The target is a bacterial Xre family DNA binding protein: MPGKIGNHIRQLRFAHGQMTQEALAQAVGITRQTVIALEAERYAPSLDLALRLAAEFGIGVDRVFFRRDADGMPPAPLPTEPTT

The starting binder is an antibody Fv: VH: QVQLVQSGAEVKKPGASVKVSCKASGYTITYDVVHWVRQAPGQGLEWMGTILDDLGVLNYAQKFQGRVSMTRDTSTSTVYMELSSLRYEDTAVYYCARLGFYYTDSGGGSEFEVEDYWGQGTLVTVSS VL: QSVLTQPASVSGSPGQSITISCTGTSSDVGGYFSFSWYQQHPGKAPKLMIYEDDERFSGVSSRFSGSKSGNTASLTISGLQAEDEADYYCFSSVRKGDQVFGGGTKLTVL

Modelled complex:
């Protein structure tokens, strides 16, 4: 859906050691059911919650949450520079 | 059909470096979690690191800190793993493994999909 | 030596159920991190069977189930078949961003 708030929470949990939904919920002070609803895009977080989630992953809030484009897709990422 | 095609087998001397490529075919690598995993002859699987650099995530196993580098080239849909200061015990088959995570909007809600793709493996032999 | 401990081998007869255990040594493993299970046939790349402790990957037979209690994950295979003979690896974490495979379990179907 265009304009819907999407997220990368599940990818980030998996990249950060397969963190459980319960562990994330406890870290940011919400229920596991709220994490499930966020991952399924059934619930758009308040700014405060979005910032707390981003802080748990150690990245900017714009790396965790995004507005879906006209085709319902996440924005295209910028090319990354190799570090080698 | 989605495939991960890895570069060919290599023979290296101790102290050298090797760079293994893993090219996606049938899709573009974006927002995917990619693991590098190796398996020495007759041994188990060993996690080397994880890259999700679209989101700024790059994690290396402590054992390889300082001698492993994992990068992505989006223009060619290719991920790389470079291992330096090679030792005899680095002889192994090296795999890239992609976990695709995405939501589909089918009929009133998002559905989560998980994908699991592995490259064919790249044998790296370290010998003098 | 892996921090996720699996038995080196298990065996069973066709039609039986077997369970492969995977026990973490850190108090954080079971509570903070979930487990995945991979199957590997000889000469082949591994295949994902179970993720997030108990979710079957698409196309995996309902004969395969995962569970977790405390620090221990379990993979249970019911109705054992010859093609289930393979190596099985658990996969989880010891800390955020530091993942690990178990040592692997060879399943023999007798």
């Amino acid at each position: 859906m265009p304009g819907k708030i999407g997220n990368h929470i599940r990818q980030l949990r998996f990249a950060h050691g397969q963190m459980t939904q319960e562990a994330l919920a406890q870290a940011v002070g919400i229920t596991r059911q709220t994490v499930i609803a966020l991952e399924a895009e059934r619930y758009a977080p308040s700014l405060d919650l979005a910032l707390r989630l981003a802080a748990e992953f150690g990245i900017g809030v714009d790396r965790v949450f995004f507005r879906r484009d006209a085709d319902g897709m996440p924005p295209a990422p910028l090319p990354t520079e190799p570090t080698t | 059909q989605v495939q991960l095609v890895q570069s060919g087998a290599e023979v290296k001397k101790p102290g050298a470096s090797v760079k293994v490529s893993c090219k996606a075919s049938g899709y573009t690598i974006t927002y995917d979690v990619v693991h590098w995993v190796r398996q020495a002859p007759g041994q188990g699987l060993e996690w080397m690191g994880t890259i999700l650099d679209d989101l700024g995530v790059l994690n290396y196993a402590q054992k390889f800190q300082g001698r492993v580098s994992m990068t992505r080239d989006t223009s060619t849909s290719t991920v790389y793993m470079e291992l330096s200061s090679l030792r005899y015990e680095d002889t192994a088959v090296y795999y890239c493994a992609r976990l695709g995570f995405y939501y589909t909007d089918s009929g009133g809600g998002s559905e989560f999909e998980v994908e699991d793709y592995w490259g064919q493996g790249t044998l790296v032999t370290v010998s003098s | 030596q892996s921090v996720l401990t699996q038995p080196a081998s298990v065996s069973g007869s066709p039609g039986q159920s077997i369970t492969i255990s995977c026990t973490g040594t850190s108090s954080d493993v079971g509570g903070y991190f979930s487990f995945s299970w991979y199957q590997q046939h000889p000469g082949k790349a591994p295949k994902l069977m179970i993720y997030e402790d108990d979710e079957r990957f698409s196309g995996v037979s309902s004969r395969f189930s995962g569970s977790k209690s405390g620090n221990t994950a379990s993979l249970t295979i019911s109705g054992l078949q010859a093609e289930d003979e393979a190596d099985y690896y658990c996969f989880s974490s010891v800390r955020k961003g530091d993942q690990v495979f178990g040592g692997g379990t060879k399943l023999t179907v007798l």

The site centers on a target helix carrying Arg10 to Ala15 and the following loop, His16 to Thr20, with Glu39 to Glu41, Glu56 and a proline-rich tail around it. Binder residues carry H: or L: for the heavy or light chain, each numbered sequentially; target residues have no prefix. Structures and outcomes alike are computed, not measured, so every effect on binding is a prediction. Each variant is compared with the template, the best design so far, initially the starting Fv.

## A hydroxyl and a charge

What happens with H:Tyr31Phe + L:Glu52Gln? The variant underperforms in silico. H:Phe31 still meets His8 and Pro77 but lacks the hydroxyl for tyrosine's hydrogen bond to the Pro75 backbone. L:Gln52 replaces salt bridges to Arg10 and Arg13 with a neutral hydrogen bond to Arg13. Either loss could be responsible.

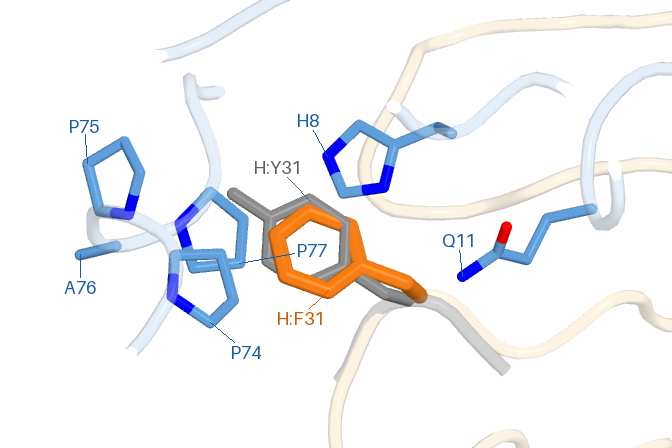
H:Tyr31Phe near His8, Pro75 and Pro77, with the old side chain gray, the new one orange and target residues blue. These views use one predicted model apiece and draw its polar contacts as dashes; the text follows the consensus of the predictions, so the two can differ.

## Two phenylalanines

How does H:Phe101Ser + L:Phe33Val fare? In silico, it underperforms the template. H:Phe101, in CDR-H3, lies against Gln11 and Phe14, whereas serine makes no lasting contact. L:Val33 gives up the ring's contact with Gly17. H:Phe112 and H:Val114 take up some packing on the helix, apparently without making up the difference.

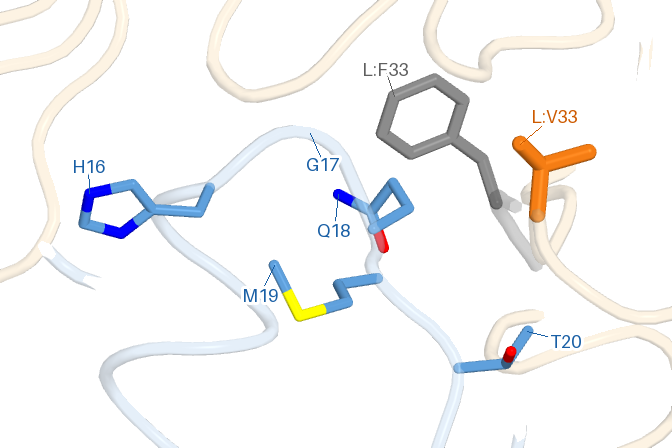
L:Phe33Val beside Gly17, Gln18 and Thr20.

## Polar residues in CDR-H3

What about H:Phe101Arg + H:Tyr103Asn? The two designs come out about level in silico. Neither new residue holds onto the target, although H:Tyr103 only grazed it anyway. H:Phe112 now covers Gln11 and Phe14, and H:Tyr102 reaches His8, so neighboring rings may be substituting for H:Phe101. The template stays.

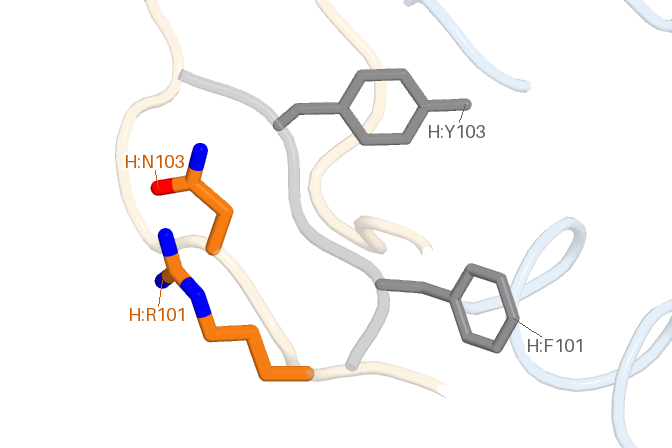
H:Phe101Arg + H:Tyr103Asn, with the old binder laid onto the new pose and no target residue close enough to draw.

## An amide and a serine

Where does H:Val57Gln + L:Tyr32Ser land? It underperforms in silico. H:Gln57 leaves Ala15 for Leu12 and His16, hydrogen bonding to His16 and the Phe57 backbone. L:Ser32 keeps the main-chain pairing with Thr20 but loses tyrosine's contact with Ala23. Added hydrogen bonds need not pay, since polar groups must shed water to form them.

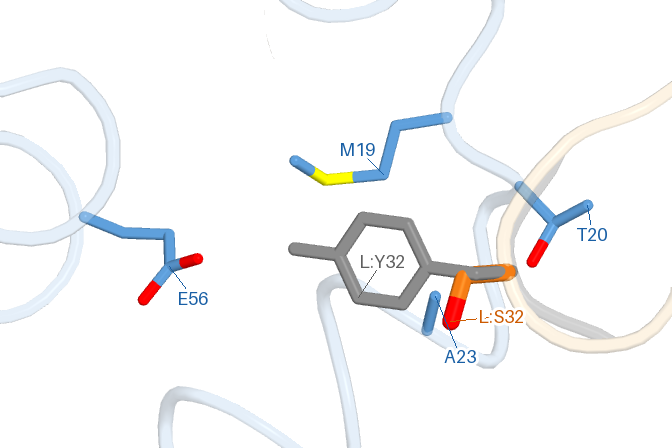
L:Tyr32Ser near Thr20 and Ala23.

## CDR-L1 and CDR-L2

What follows from L:Tyr32Thr + L:Glu52Lys? This pair underperforms by a wide margin in silico. No reliable binding arrangement emerges, so the new contacts cannot be read. Lysine would put a positive charge where glutamate pairs with Arg10 and Arg13, making repulsion plausible, though the threonine could also contribute.

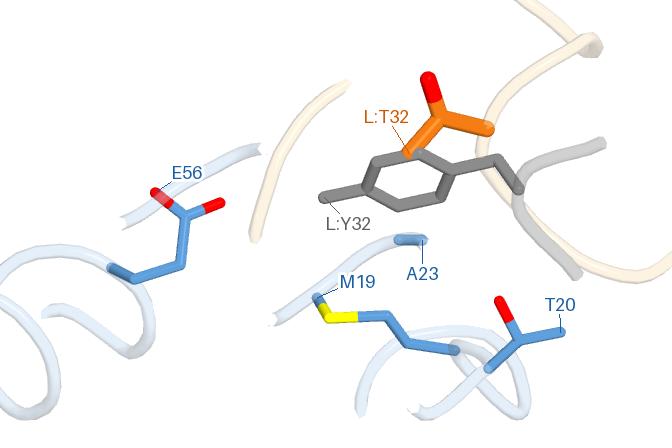
L:Tyr32Thr with Met19, Thr20, Ala23 and Glu56.

## A longer acid and a larger ring

Does H:Asp105Glu + L:Phe91Trp matter? In silico it makes little difference, and the template stands. H:Asp105 only brushes Met1, and glutamate finds no steady partner. L:Trp91 loses phenylalanine's packing and backbone hydrogen bond with Gln18, while H:Leu99 gains contact with Phe14, perhaps offsetting the loss.

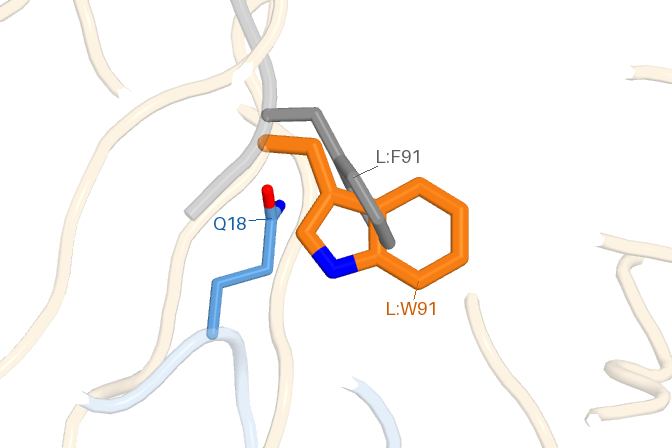
L:Phe91Trp beside Gln18.

## The first loop of each chain

How does H:Thr30Asn + L:Tyr32Phe + L:Ser34Gly compare? The template is ahead: the variant underperforms in silico. H:Asn30 still touches Pro77, L:Phe32 retains Thr20 and Ala23, and L:Gly34 bonds to Gln18 through its backbone, though serine's hydroxyl is gone. Elsewhere, hydrogen bonds to Gln11 and Ala15 vanish while one to Arg68 appears. The contacts point to no single cause.

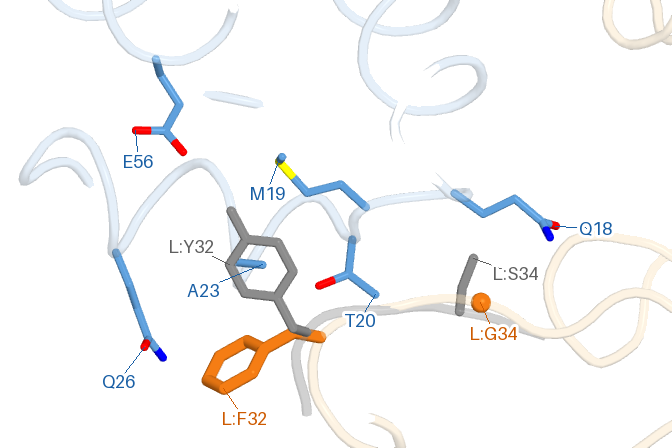
L:Tyr32Phe + L:Ser34Gly near Gln18, Thr20 and Ala23.

## Along CDR-H2

What does H:Leu52Val + H:Asp54Asn + H:Leu55Met do? It underperforms in silico. The shorter H:Val52 loses Gln11 and scarcely reaches Ala15. H:Asn54 trades Pro77 for a backbone hydrogen bond to Arg63, and H:Met55 keeps Leu12 but exchanges His8 and Arg63 for Ile59. The leucines may simply fit this helix face more closely.

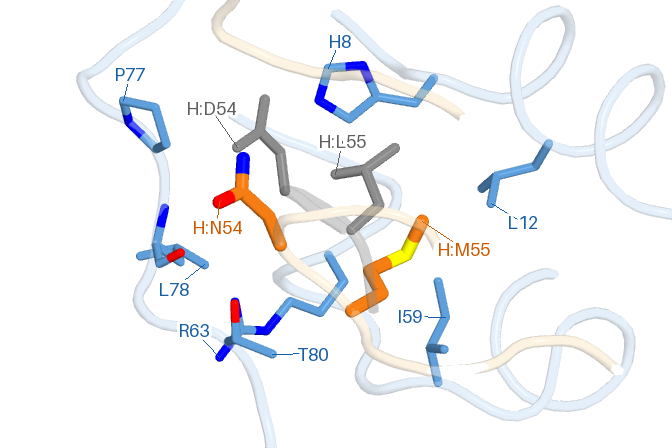
H:Asp54Asn + H:Leu55Met among His8, Leu12, Ile59, Arg63 and Pro77.

## Three nonpolar side chains

And H:Leu52Met + L:Tyr32Ile + L:Gln99Val? In silico, this variant underperforms severely. The original residues contact Gln11 and Ala15, Thr20 and Ala23, and Gly17, respectively, but their replacements yield no trustworthy complex. Both variants with a beta-branched residue at L:32 fare very poorly, so branching might disturb the pairing with Thr20; neither tests that alone.

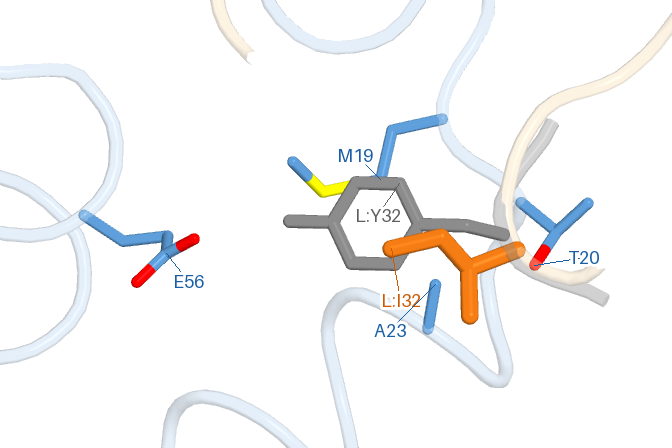
L:Tyr32Ile with Met19, Thr20, Ala23 and Glu56.

## A base in CDR-H1

What comes of H:Thr30Asn + H:Tyr31Arg? The pair underperforms in silico. H:Asn30 loosens its contact with Pro77. H:Arg31 still meets Pro77 and hydrogen bonds to His8 and, by its backbone, Gln11, but loses Pro74 and Pro75. A flexible cation probably suits the prolines less than a flat ring with a hydroxyl.

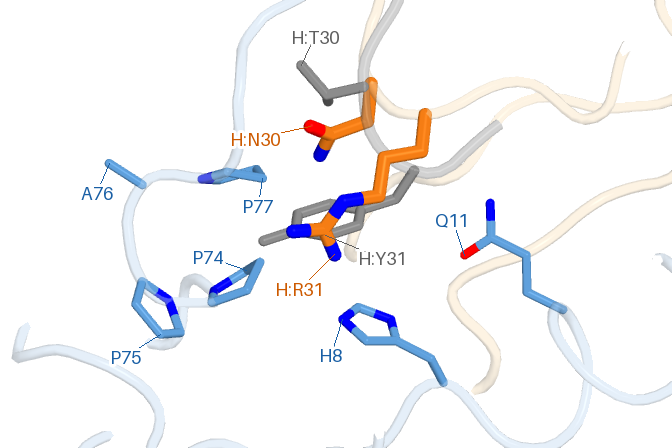
H:Thr30Asn + H:Tyr31Arg near His8, Gln11 and Pro74 to Pro77.

## A methyl group and a carboxylate

How does H:Val57Ile + L:Gly31Asp turn out? It roughly matches the template in silico and is not kept. H:Ile57 shifts from Ala15 to Leu12 and His16, exchanging one nonpolar contact surface for another. L:Asp31 hydrogen bonds to Thr20, which glycine only skims, but uses its backbone rather than the new carboxylate.

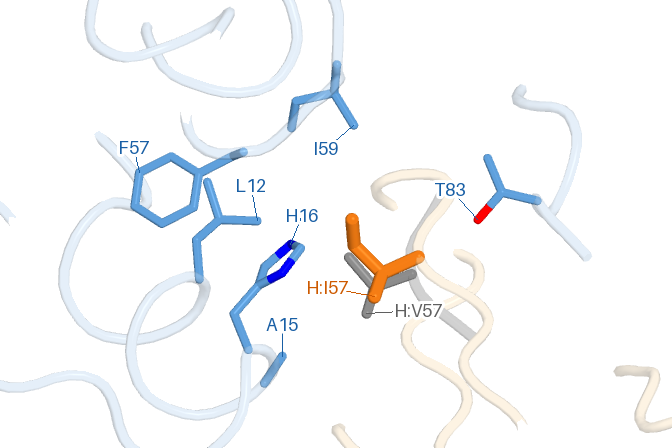
H:Val57Ile near Leu12, Ala15 and His16.

## An acid and a proline

What is the effect of H:Tyr31Glu + L:Gly97Pro? Once computed, it underperforms the template. H:Glu31 keeps His8 and gains a backbone bond to Gln11 but lets go of the proline-rich tail. L:Pro97 settles against His16, while nearby L:Ser93 loses its bond to Gly17. Every replacement of H:Tyr31 drops Pro74 and Pro75, suggesting a specific fit, though each has a companion mutation.

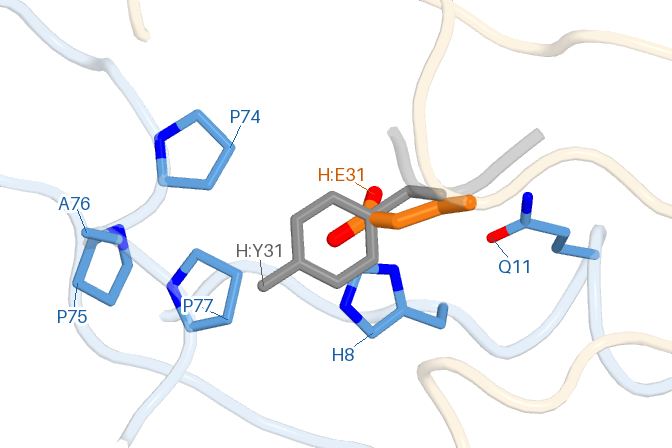
H:Tyr31Glu near His8, Gln11 and Pro74 to Pro77.

## CDR-L1 and the framework

Where does L:Phe33Lys + L:Ser34Thr + L:Tyr51Thr leave us? With a variant that underperforms in silico. L:Lys33 loses Gly17, whereas L:Thr34 preserves serine's bonds to Gln18 and adds contact with Thr20. Framework residue L:51 remains peripheral, and L:Glu55 gains a salt bridge to Arg10. The missing ring at L:33 is one possible cost.

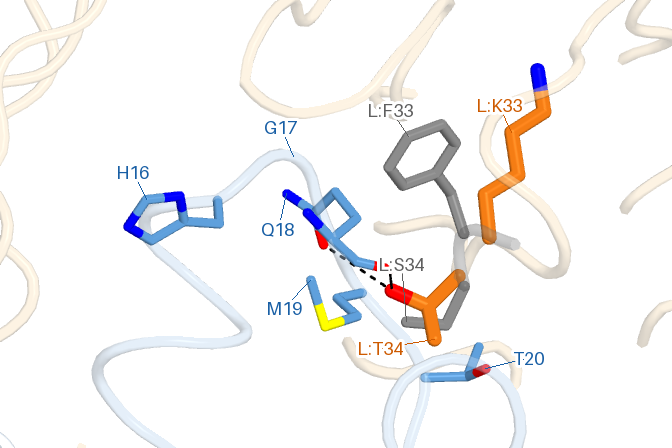
L:Phe33Lys + L:Ser34Thr along His16 to Thr20.

## Asparagine, methionine and proline

What should we expect of H:Leu52Asn + L:Phe33Met + L:Tyr51Pro? In silico, the trio underperforms. Polar H:Asn52 abandons Gln11 and Ala15, and neighboring H:Leu55 loses Leu12. L:Met33 only grazes Gly17, and L:Pro51, like tyrosine, hardly engages Arg10 or Phe14. Thinner packing on both helix and loop is a likely explanation.

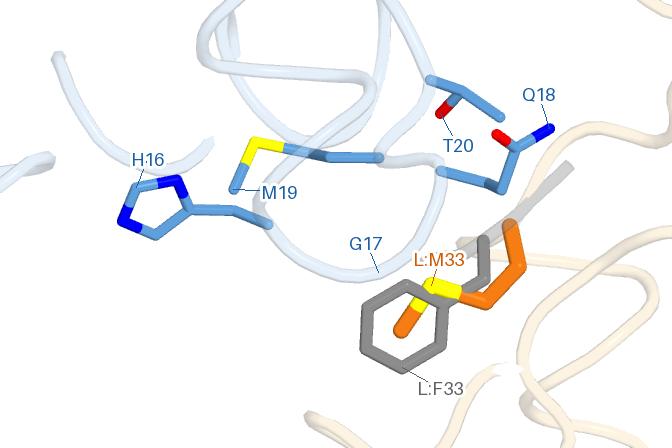
L:Phe33Met along His16 to Thr20.

## Two glutamines

How does L:Glu52Gln + L:Lys96Gln perform? It underperforms in silico. L:Gln52 stays against Phe14 but loses the salt bridges to Arg10 and Arg13. In CDR-L3, L:Gln96 keeps His16 and the bond to the Glu56 backbone, but loses Met19 and the Glu56 salt bridge. Charge pairing appears to matter, although the two shares cannot be separated.

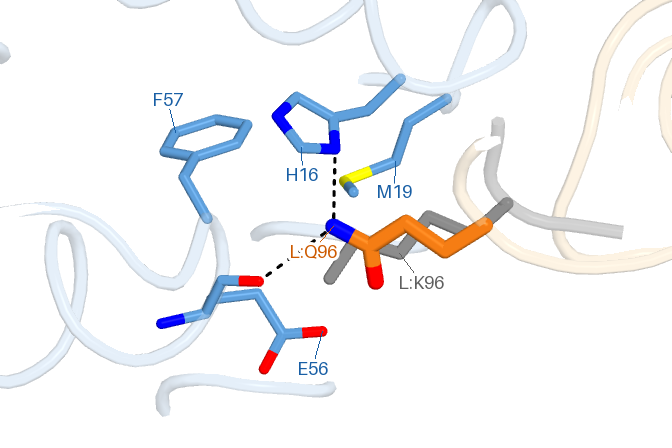
L:Lys96Gln near His16, Met19 and Glu56.

## Aromatics in CDR-H3

What happens with H:Ser110Tyr + H:Phe112Trp? This variant outperforms in silico and becomes the template. Where serine touches Ala40, H:Tyr110 reaches Met1, Lys4 and Glu41 and hydrogen bonds to the Met1 backbone. H:Phe112 only skims Arg10, but tryptophan lies against Arg10 and Gln11 and bonds to the Glu39 backbone. Larger rings with hydrogen bond donors seem to suit this partly polar surface.

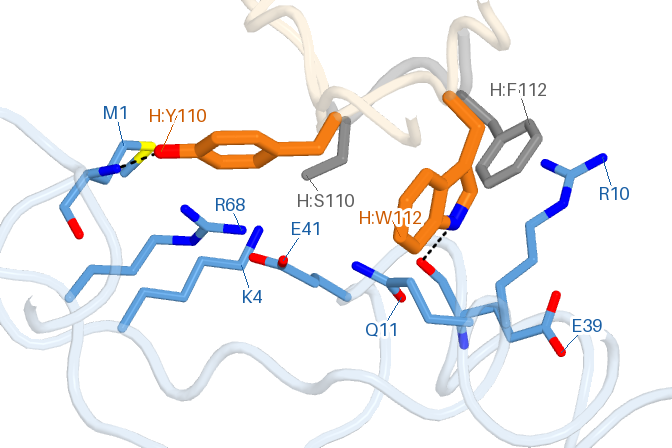
H:Ser110Tyr + H:Phe112Trp among Met1, Lys4, Arg10, Gln11, Glu39 and Glu41.

## Three light-chain positions

On that template, what does L:Tyr32Lys + L:Phe33Tyr + L:Phe57Pro do? It outperforms in silico, and all three mutations carry forward. L:Lys32 retains the Thr20 pairing and Ala23 contact, L:Tyr33 keeps a ring on Gly17, and L:57 stays off the target. Farther away, H:Tyr110 moves from Met1 toward Ala40, H:Val114 meets Phe14, and H:Tyr103 loses Glu39 and Glu41. The contacts do not clearly explain the gain.

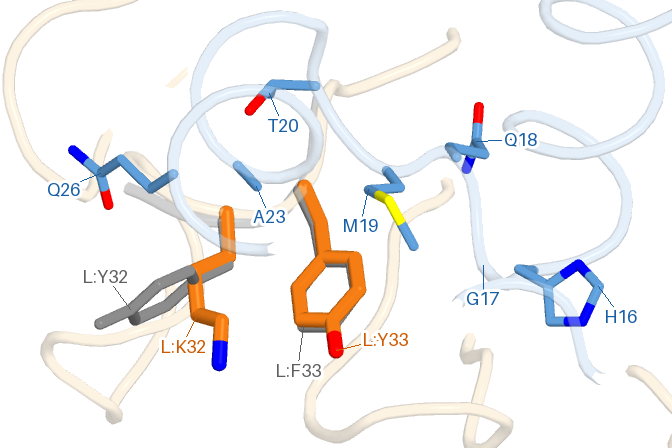
L:Tyr32Lys + L:Phe33Tyr near Gly17, Thr20 and Ala23.

## The third loop of each chain

How does H:Tyr103Leu + L:Gln99Phe compare? In silico it outperforms the template, and both mutations are kept. H:Leu103 exchanges a hydrogen bond to Arg68 for packing against Glu41. L:Phe99 extends glutamine's Gly17 contact to Ala15 and Gln18, although some heavy-chain contacts with Phe14 and Ala15 lapse. A flat ring may suit the backbone that glycine leaves exposed, but the credit belongs to the pair.

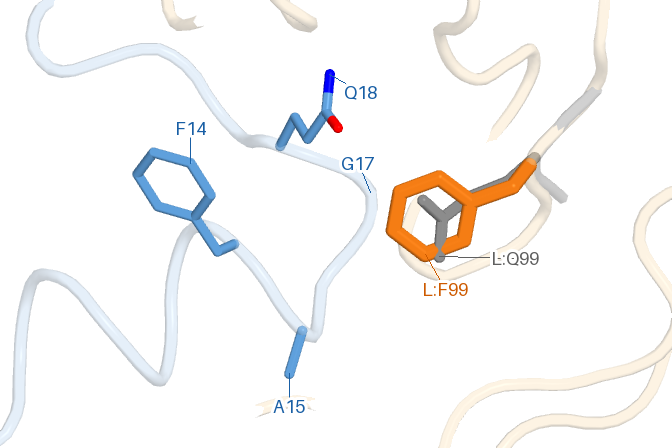
L:Gln99Phe beside Phe14, Ala15, Gly17 and Gln18.

## What the target wants

The best design carries H:Tyr103Leu + H:Ser110Tyr + H:Phe112Trp + L:Tyr32Lys + L:Phe33Tyr + L:Phe57Pro + L:Gln99Phe. It far outperforms the starting Fv in silico, with a confidently modelled interface.

Its sequence is: VH: QVQLVQSGAEVKKPGASVKVSCKASGYTITYDVVHWVRQAPGQGLEWMGTILDDLGVLNYAQKFQGRVSMTRDTSTSTVYMELSSLRYEDTAVYYCARLGFYLTDSGGGYEWEVEDYWGQGTLVTVSS VL: QSVLTQPASVSGSPGQSITISCTGTSSDVGGKYSFSWYQQHPGKAPKLMIYEDDERPSGVSSRFSGSKSGNTASLTISGLQAEDEADYYCFSSVRKGDFVFGGGTKLTVL

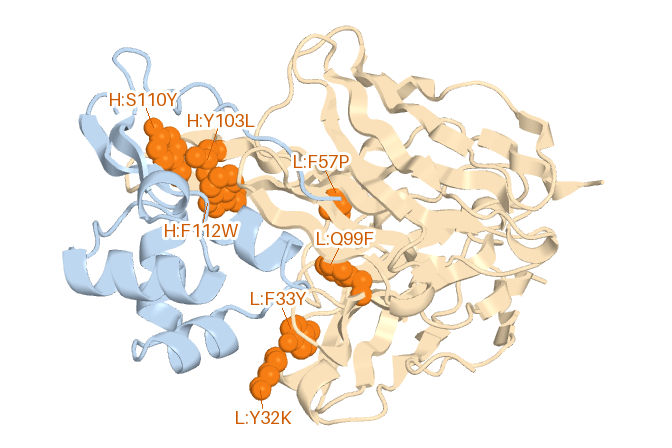
The whole final complex, with the target pale blue, the binder pale orange and side chains that differ from the start as orange spheres.

No mutation is tested alone, so these preferences are inferred from combinations. Around the helix, the predictions favor leucines at H:52 and H:55 against Gln11, Leu12 and Ala15, and tyrosine at H:31 linking His8 to the proline-rich tail. In CDR-H3 they favor tryptophan at H:112 by Arg10 and Glu39, tyrosine at H:110 by Met1, and leucine at H:103 by Glu41.

Along the target loop, they favor rings at L:33 and L:99 over Gly17, serine at L:34 bonding to Gln18, and a residue at L:32, best of all lysine so far, that pairs with the Thr20 backbone and reaches Ala23. They also favor complementary charges: glutamate at L:52 for Arg10 and Arg13, and lysine at L:96 for Glu56.

The predictions argue against neutralizing or reversing those charges, replacing H:Tyr31 or H:Leu52, removing the ring at L:33, and placing a beta-branched residue at L:32.